The target is an SMI1/KNR4 family protein from Capnocytophaga.

Target sequence: MECDTLSEFLLAMAHLQAVFALPYTYEGFKFITSEDLDAIKAHFPKKPFAIRHWLQGAEFYGGATDSIVVLDGGEQLVYASSSESSFEAMDDFLKDIGEEM

Starting binder: SNYYFFKFMRKLTRKILEIAKEDPSIVNNRDKIAKITKEEWDKLSDEELKKLKKEGLDFEEILDEIVFFAPGLVFTPHIIKLLNN

Computed backbone of the complex, before any changes:
């Protein structure tokens, strides 16, 4: 919930809301392991903001058009993009990571 | 786990955003948000309700969360456009 600066807060909230609102979204919900999270960290750039307490913490990954969100203490993954081609690339990697509910 | 909470929040958010296209004031309107939340709450299966209650969430808590979350929704397209995401 709290962030170090107001701009970090606005960026984190925008990226979280974007996962629900962007045109190219993964419609399911994924449960991930710590090994899955390591794979995400190795493949995607980490965004320099996070939500510390609300939602049991949320971290954000991906490029400029993307919102890849790891929530619920590192146990859930949701993702979206404003770019169809970026989404397809993300989804090609992410669709096989974790377990879908 | 907050899985059922996130699932329900996503459904509410999408319905609110749909209405906000024609009535942006909805995001600050607790009564209209409560009506949407109740309509969706009443559609939940007995299993889904049990899961939400296991996560420690009742109707009033979920309503408080979506009321907190909703005002930012009108800014999301603007913020993303400004950030060139």
């Amino acid at each position: 919930m709290e962030c170090d600066t107001l701009s970090e807060f606005l960026l984190a909230m925008a990226h979280l809301q974007a996962v629900f609102a962007l045109p190219y979204t993964y419609e399911g919900f994924k449960f991930i392991t710590s090994e899955d999270l390591d794979a995400i960290k190795a493949h995607f750039p980490k965004k320099p903001f996070a939500i510390r307490h609300w939602l049991q913490g949320a971290e954000f990954y991906g490029g400029a058009t993307d919102s890849i969100v790891v929530l619920d203490g590192g146990e859930q993954l949701v993702y979206a993009s404003s770019s169809e081609s970026s989404f397809e690339a993300m989804d090609d990697f992410l669709k096989d990571i974790g377990e879908e509910m | 786990s907050n899985y059922y909470f996130f699932k329900f929040m996503r459904k509410l958010t999408r319905k609110i955003l749909e209405i906000a296209k024609e009535d942006p004031s909805i995001v600050n309107n607790r009564d209209k948000i409560a009506k949407i939340t109740k309509e969706e709450w009443d559609k939940l299966s007995d299993e889904e309700l049990k899961k939400l209650k296991k996560e420690g969430l009742d109707f009033e808590e979920i309503l408080d969360e979506i009321v907190f979350f909703a005002p930012g929704l009108v800014f999301t397209p603007h913020i993303i456009k400004l950030l060139n995401n």

Every structure and every change in binding here comes from a computer's assessment of predicted interfaces, with nothing measured.

## Trial 1: Arg10 and Ile80

With R10H and I80E, predicted engagement of the target wanes. Binder Arg10, in helix 1, lies against target Phe20, Glu27 and Phe29 and hydrogen-bonds to the backbone of Tyr26 and Glu27. Histidine probably lacks that reach. In helix 5, the other change puts a charge where Ile80 meets target Leu22. The variant cannot be placed reliably, so we keep the starting design.

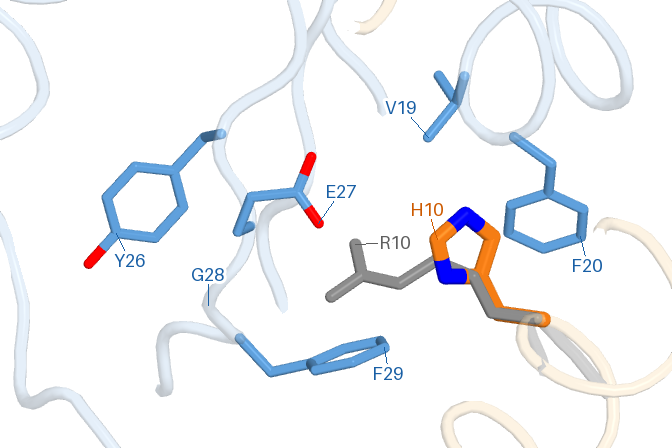
R10H overlaid on the earlier pose near target Phe20, Glu27 and Phe29, with the old side chain gray, the new one orange and target residues blue. Only one of the repeated predictions is pictured each time, with dashes for its possible hydrogen bonds; the description keeps to bonds found in a majority of the models.

## Trial 2: Lys7 and Leu83

Should K7R and L83V be made, recognition of the target is expected to continue about unaltered. Lys7 only grazes target Phe29, and arginine finds no lasting partner. Valine keeps leucine's contact with target Leu11 and adds His15, while binder Arg10 loses its bond to target Tyr26. Both swaps conserve the chemistry, and we carry neither forward.

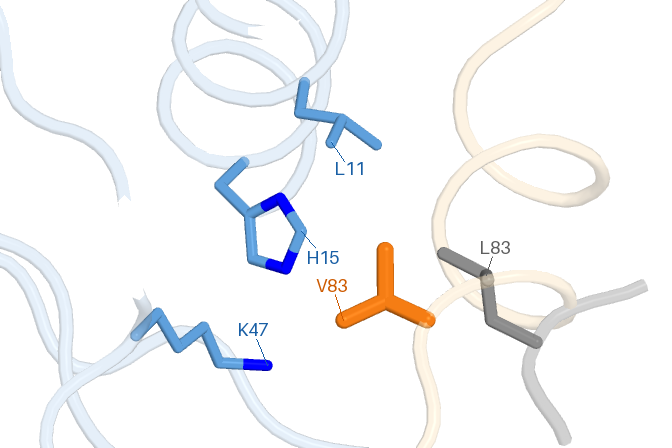
L83V beside target Leu11 and His15, with the old binder overlaid on the new pose.

## Trial 3: Phe69 and Leu73

The F69K, L73F variant is predicted to bind more weakly than the running best. Phe69, in helix 5, nestles among target Met13, Leu16, Gln17, Phe20 and Trp54, a largely greasy patch ill suited to lysine's charge. A ring at 73 may also crowd target Gln17. With no trustworthy pose, we cannot separate these effects.

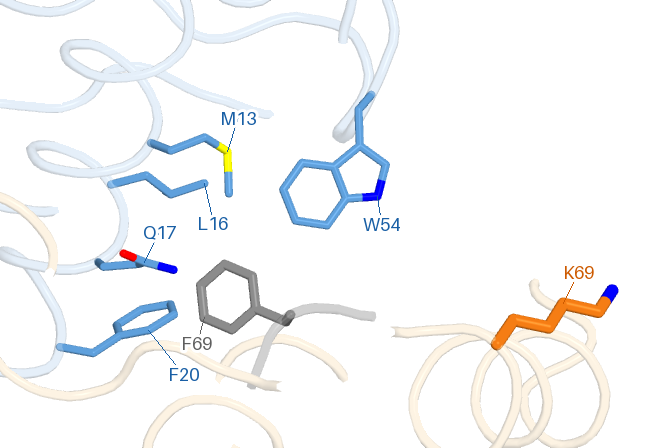
F69K overlaid on the earlier pose, among target Met13, Phe20 and Trp54.

## Trial 4: Arg14 and Asn85

Modelled engagement falls with R14N and N85E. Arg14, in helix 1, forms a salt bridge with target Glu27 and hydrogen-bonds to Thr25 and the Phe20 backbone. Short, neutral asparagine could hardly do all that. The terminal Asn85 merely brushes target Ala64, so I suspect position 14, though the variant's placement is uncertain.

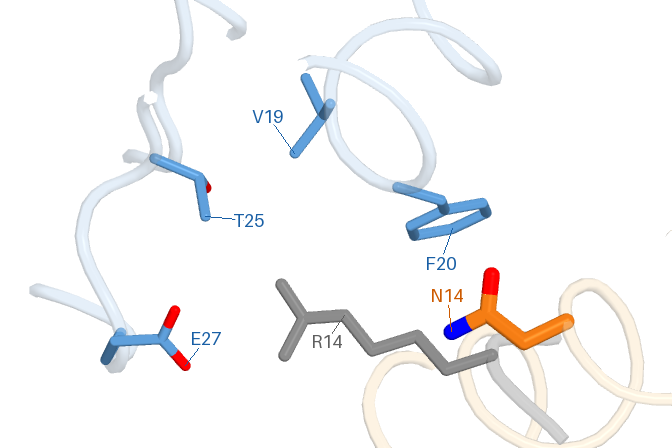
R14N near target Phe20, Thr25 and Glu27.

## Trial 5: Arg14 and Gly72

If we make R14V and G72H, predicted recognition deteriorates. Valine has no polar group to maintain Arg14's bonds. Binder Gly72, in helix 5, just reaches target Gln17, and histidine might be too bulky there. No dependable pose emerges to tell us.

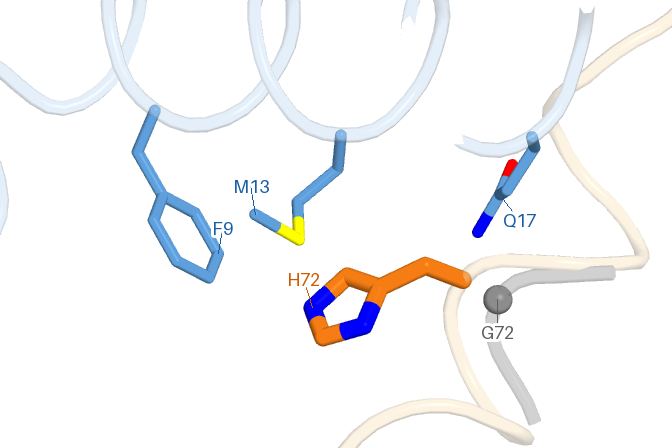
G72H near target Phe9, Met13 and Gln17.

## Trial 6: Phe6, Arg10 and Leu73

Combining F6I, R10Y and L73A is expected to give weaker binding than the running best. Phe6, in helix 1, sits against target Phe29, Leu55 and Leu71, and isoleucine offers them less surface. Tyrosine cannot copy Arg10's backbone bonding, and alanine shortens the reach toward target Gln17. Any of these could explain why the complex is unresolved.

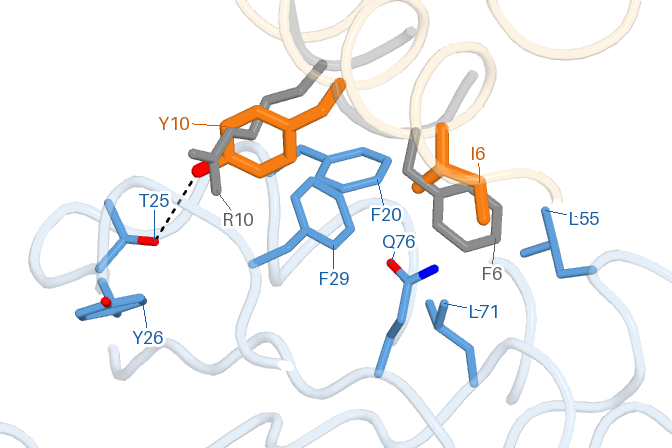
R10Y and F6I with target Phe20, Tyr26, Phe29, Leu55 and Leu71.

## Trial 7: Phe69 and Gly72

With F69Y and G72T, computed engagement intensifies greatly. Tyr69 keeps the ring against target Met13, Gln17 and Trp54, though it gives up Leu16 and Phe20. Where glycine had almost no contact, Thr72 rests on target Leu10 and Met13 and hydrogen-bonds to Gln17. Its methyl and hydroxyl seem well matched to this mixed surface.

Elsewhere, binder Phe5 gains target Trp54 and Leu55, and binder Asn2 settles against target Asp72, while Arg10 loses its bond to target Tyr26. The credit belongs to the pair, and this variant becomes the running best.

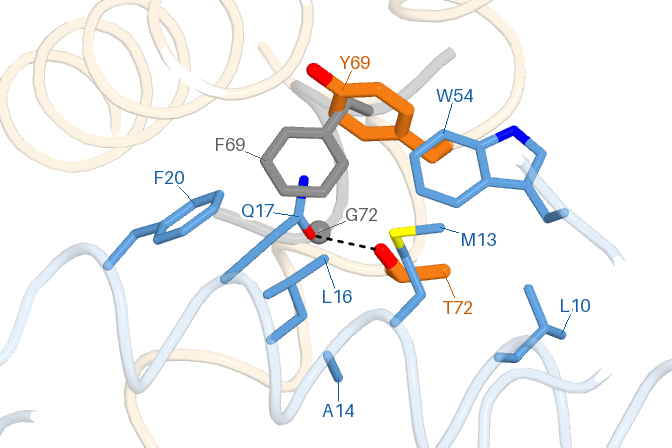
F69Y and G72T with target Leu10, Met13, Gln17 and Trp54.

## Trial 8: Phe6 and Arg10

Should F6K and R10F be made, recognition is predicted to deteriorate sharply. Phe6 now contacts target Phe29, Trp54, Leu55, Leu71 and Asp72, so lysine brings charge into mostly nonpolar surroundings. Phenylalanine at 10 has no side-chain donor for the target's Glu27 backbone. Both are plausible costs, but there is no reliable pose to inspect.

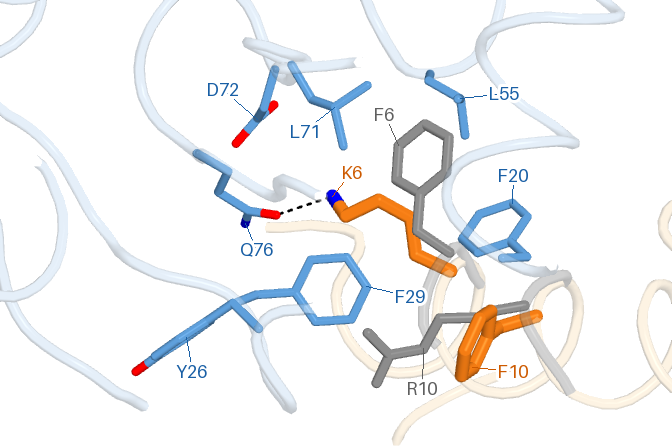
F6K and R10F near target Phe20, Phe29, Leu55 and Leu71.

## Trial 9: Ser1, Thr13 and Ile79

The variant with S1H, T13S and I79S is predicted to bind far more weakly than the running best. Ser1 only skims the target, but Thr13 leans on target Gln17, and Ile79 covers Ala14, His15 and Ala18. The serines remove nonpolar bulk from helices 1 and 5, which may be why no convincing complex appears.

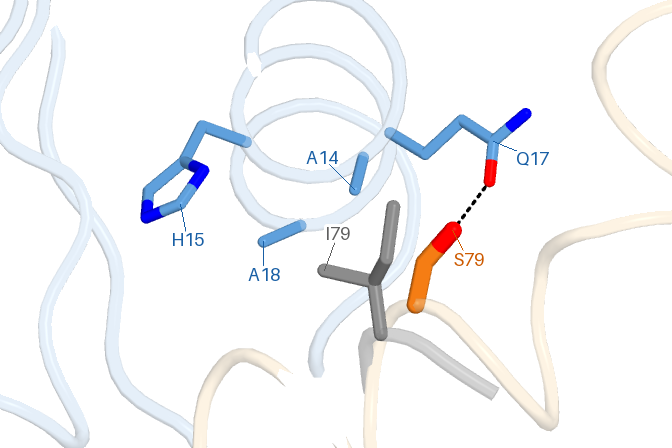
I79S beside target Ala14, His15 and Ala18.

## Trial 10: Met9 and Asn84

Predicted engagement intensifies with M9I and N84Q. Met9, in helix 1, contacts target Leu16, Gln17, Phe20 and Trp54, whereas isoleucine only brushes Phe20 and Trp54. Gln84 meets target Ser82, as asparagine does. Binder Leu73 gains a backbone hydrogen bond to target Gln17, and Phe6 loses Trp54. These contacts don't readily explain the gain, but both changes join the running best.

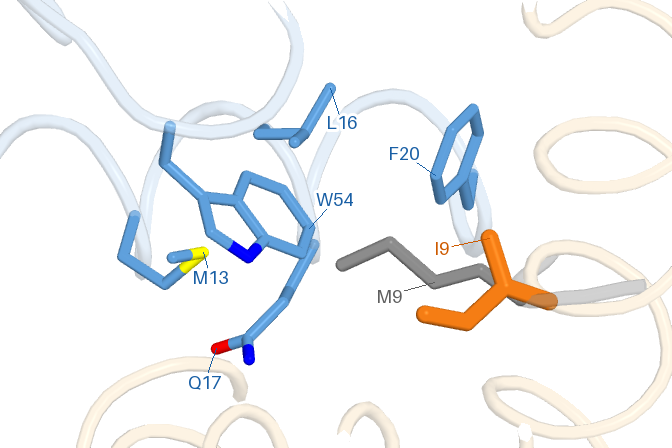
M9I near target Leu16, Gln17, Phe20 and Trp54.

## Trial 11: Arg14, Glu65 and Thr72

If we make R14K, E65L and T72A, modelled recognition deteriorates severely. Each original residue makes a hydrogen bond: Arg14 to the target's Phe20 backbone, Glu65 to Trp54, and Thr72 to Gln17. Leucine and alanine side chains cannot form such bonds, and lysine is shorter than arginine. The pose is uncertain, so lost polar pairing remains an inference.

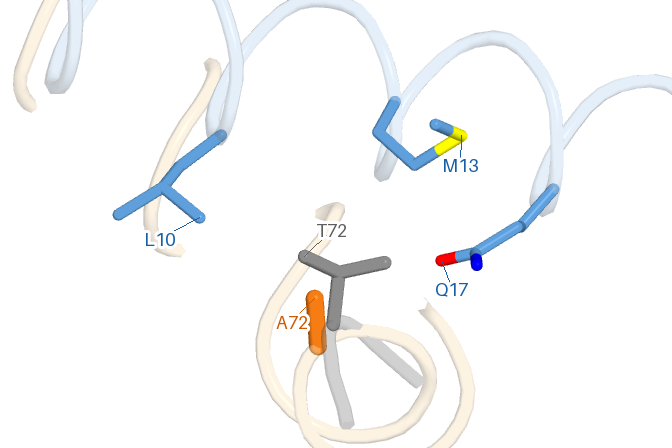
T72A overlaid on the earlier pose beside target Leu10, Met13 and Gln17.

## Trial 12: Ile9, Arg10 and Pro71

The I9M, R10K, P71H variant is expected to bind less well than the running best. Lys10 still lies against target Phe20 and Phe29 but drops the bond to the Glu27 backbone, suggesting that arginine's branched tip matters. Met9 contacts target Trp54, and binder position 71 has no persistent partner either way. Leu73's backbone bond to target Gln17 also disappears.

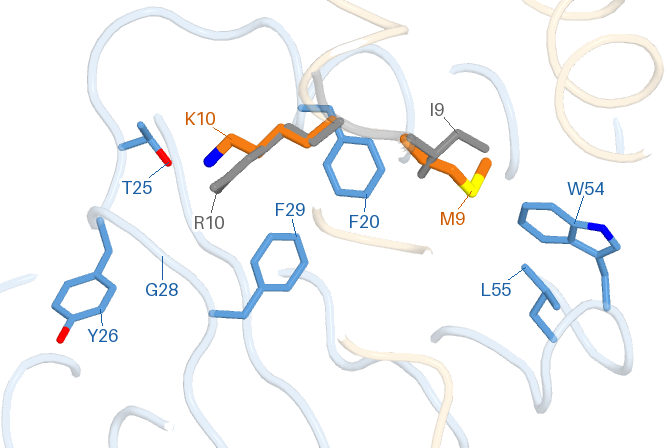
R10K and I9M with target Phe20, Phe29 and Trp54.

## Trial 13: Phe6, Leu83 and Gln84

With F6I, L83P and Q84L, computed engagement wanes steeply. Again the ring facing target Phe29, Leu55 and Leu71 is removed. Leu83 contacts target Leu22 and bonds through its backbone to Ser82, and proline could distort this end of helix 5. Leucine also replaces a polar neighbour of target Ser82. Without a credible pose, the cause stays open.

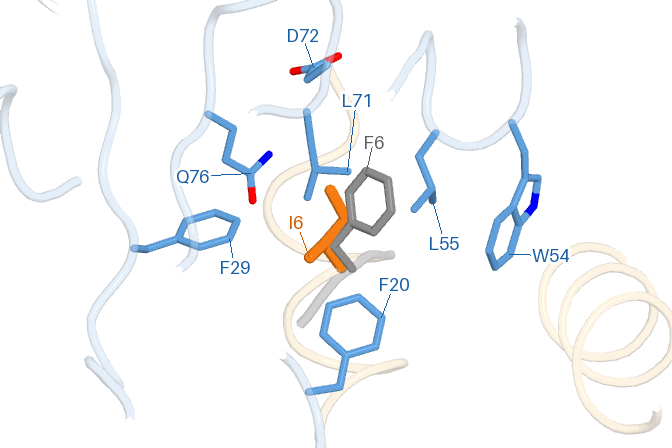
F6I among target Phe29, Leu55 and Leu71.

## Trial 14: Leu57 and Gln84

Should L57Q and Q84S be made, we expect recognition to deteriorate greatly. Serine keeps only a faint contact with target Ser82, and binder position 57, in a loop, has no regular target partner before or after. Yet binder Phe5 and Phe68 both lose target Trp54, and Tyr69 loses a backbone bond to Gln17. New contacts from Thr72 to target Phe9 and from Ile80 to target Ala21 apparently don't compensate. Perhaps Leu57 supports the binder's own fold.

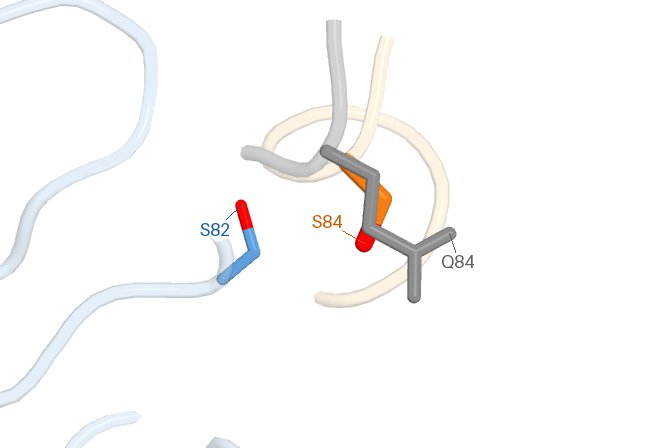
Q84S beside target Ser82.

## Trial 15: Tyr3, Tyr69 and Thr72

The variant carrying Y3D, Y69F and T72S is predicted to bind much more weakly than the running best. Tyr3, in helix 1, spreads over target Phe29, Phe31, Gln76 and Met101, a poor setting for a small acid. Position 69 loses its hydroxyl, and 72 loses a methyl near target Leu10 and Met13. The variant has no secure placement, and no single change can be blamed.

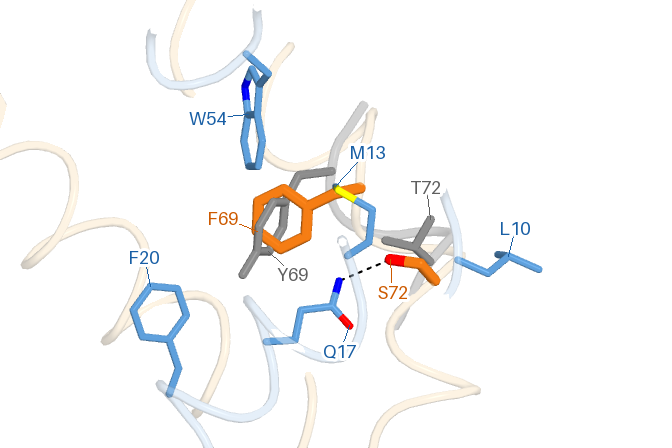
Y69F and T72S near target Leu10, Met13, Gln17 and Trp54.

## Trial 16: Arg10, Thr13 and Leu73

Predicted engagement drops heavily with R10Q, T13A and L73W. Glutamine may fall short of the target's Glu27 backbone, and alanine offers Gln17 and Phe20 less than Thr13 does. Tryptophan adds considerable bulk where Leu73 already meets target Gln17. These are guesses from chemistry, since the complex is poorly defined.

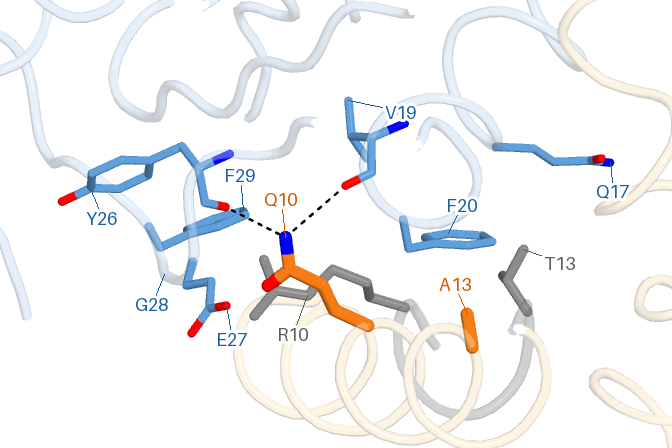
R10Q and T13A with target Gln17, Phe20, Glu27 and Phe29.

## Trial 17: Phe6, Leu73 and Leu83

If we make F6L, L73S and L83T, modelled recognition deteriorates badly. Leucine at 6 stays greasy but lacks the flat ring that meets target Phe29. The other changes put smaller, polar side chains against target Gln17 and Leu22. Lost nonpolar contact is a likely theme, though no firm pose confirms it.

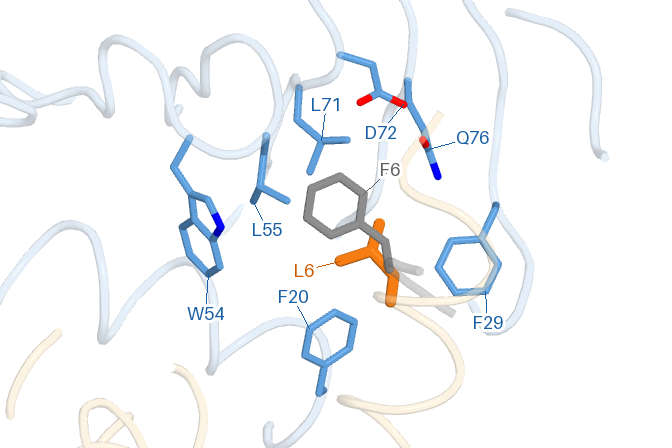
F6L among target Phe29, Leu55 and Leu71.

## Trial 18: Pro71, Phe75 and Gln84

The P71K, F75N, Q84S variant is predicted to bind more strongly than the running best. Binder position 71 still has no consistent partner, 75 still grazes target Ala14, and Ser84 lightly meets target Leu22 and Ser82. Binder Phe6 regains target Trp54 and Thr76 gains Ala14, while Leu73 loses its backbone bond to Gln17 and Ile80 loses Leu22.

Direct contacts explain little, though replacing proline might steady helix 5. Since Q84S is accommodated here, L57Q looks the likelier culprit in trial 14. All three changes enter the running best.

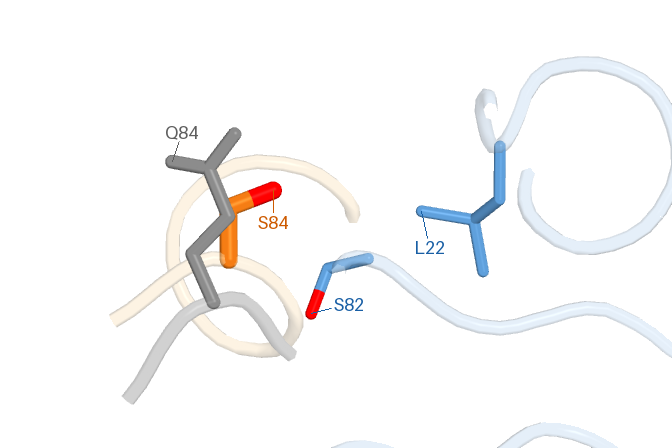
Q84S near target Leu22 and Ser82.

## Trial 19: Arg10 and Leu83

With R10N and L83T, computed engagement wanes dramatically. Asparagine is probably too short to lie along target Phe20 and Phe29 and reach the Glu27 backbone. Leu83 now contacts target Thr65 and bonds through its backbone to Ser82, and threonine might disturb that fit. The variant cannot be positioned with confidence, so the running best stands.

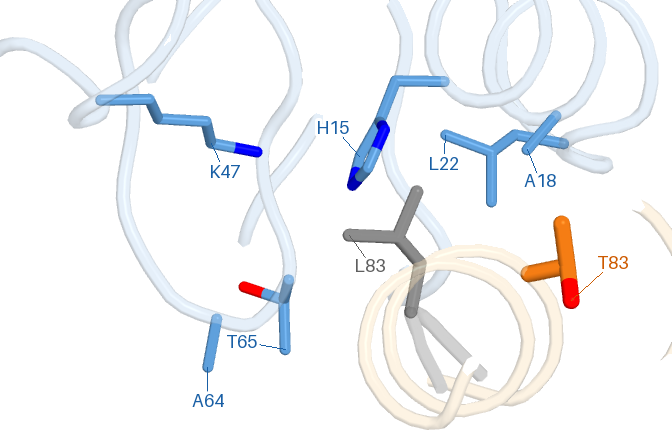
L83T near target Leu22, Ala64 and Thr65.

## What the predictions favor

The best design overall comes from trial 18: SNYYFFKFIRKLTRKILEIAKEDPSIVNNRDKIAKITKEEWDKLSDEELKKLKKEGLDFEEILDEIVFYAKTLVNTPHIIKLLSN

It differs from the start by M9I, F69Y, P71K, G72T, F75N and N84S. Its predicted binding is far stronger, and its interface is modelled with confidence.

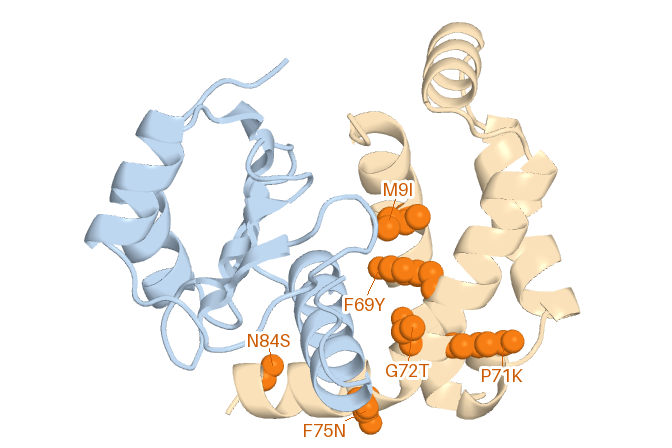
The final complex, with the target pale blue, the binder pale orange and side chains that differ from the start as orange spheres.

So what does this target want? In binder helix 1, the predictions favor aromatic rings at 3, 5 and 6, covering the patch around target Phe29, Trp54 and Leu55. Just before them, Asn2 hydrogen-bonds to target Asp72. Thr13 meets target Gln17 and Phe20, and arginines at 10 and 14 reach the target backbone at Glu27 and Phe20.

In helix 5, they favor Tyr69 together with Thr72, against target Met13 and Gln17. Thr76 also hydrogen-bonds to Gln17, and Glu65 to Trp54. Nonpolar side chains at 68, 73, 79, 80 and 83 complete that face, while 71 and 75, with little target contact, can be polar.

They argue against replacing Phe6, Arg10 or Arg14, putting charge into the greasy patches, shrinking the nonpolar contacts to serine or alanine, and making Leu57 polar. Because every trial combines changes, each of these preferences is an inference about what contributes to predicted binding.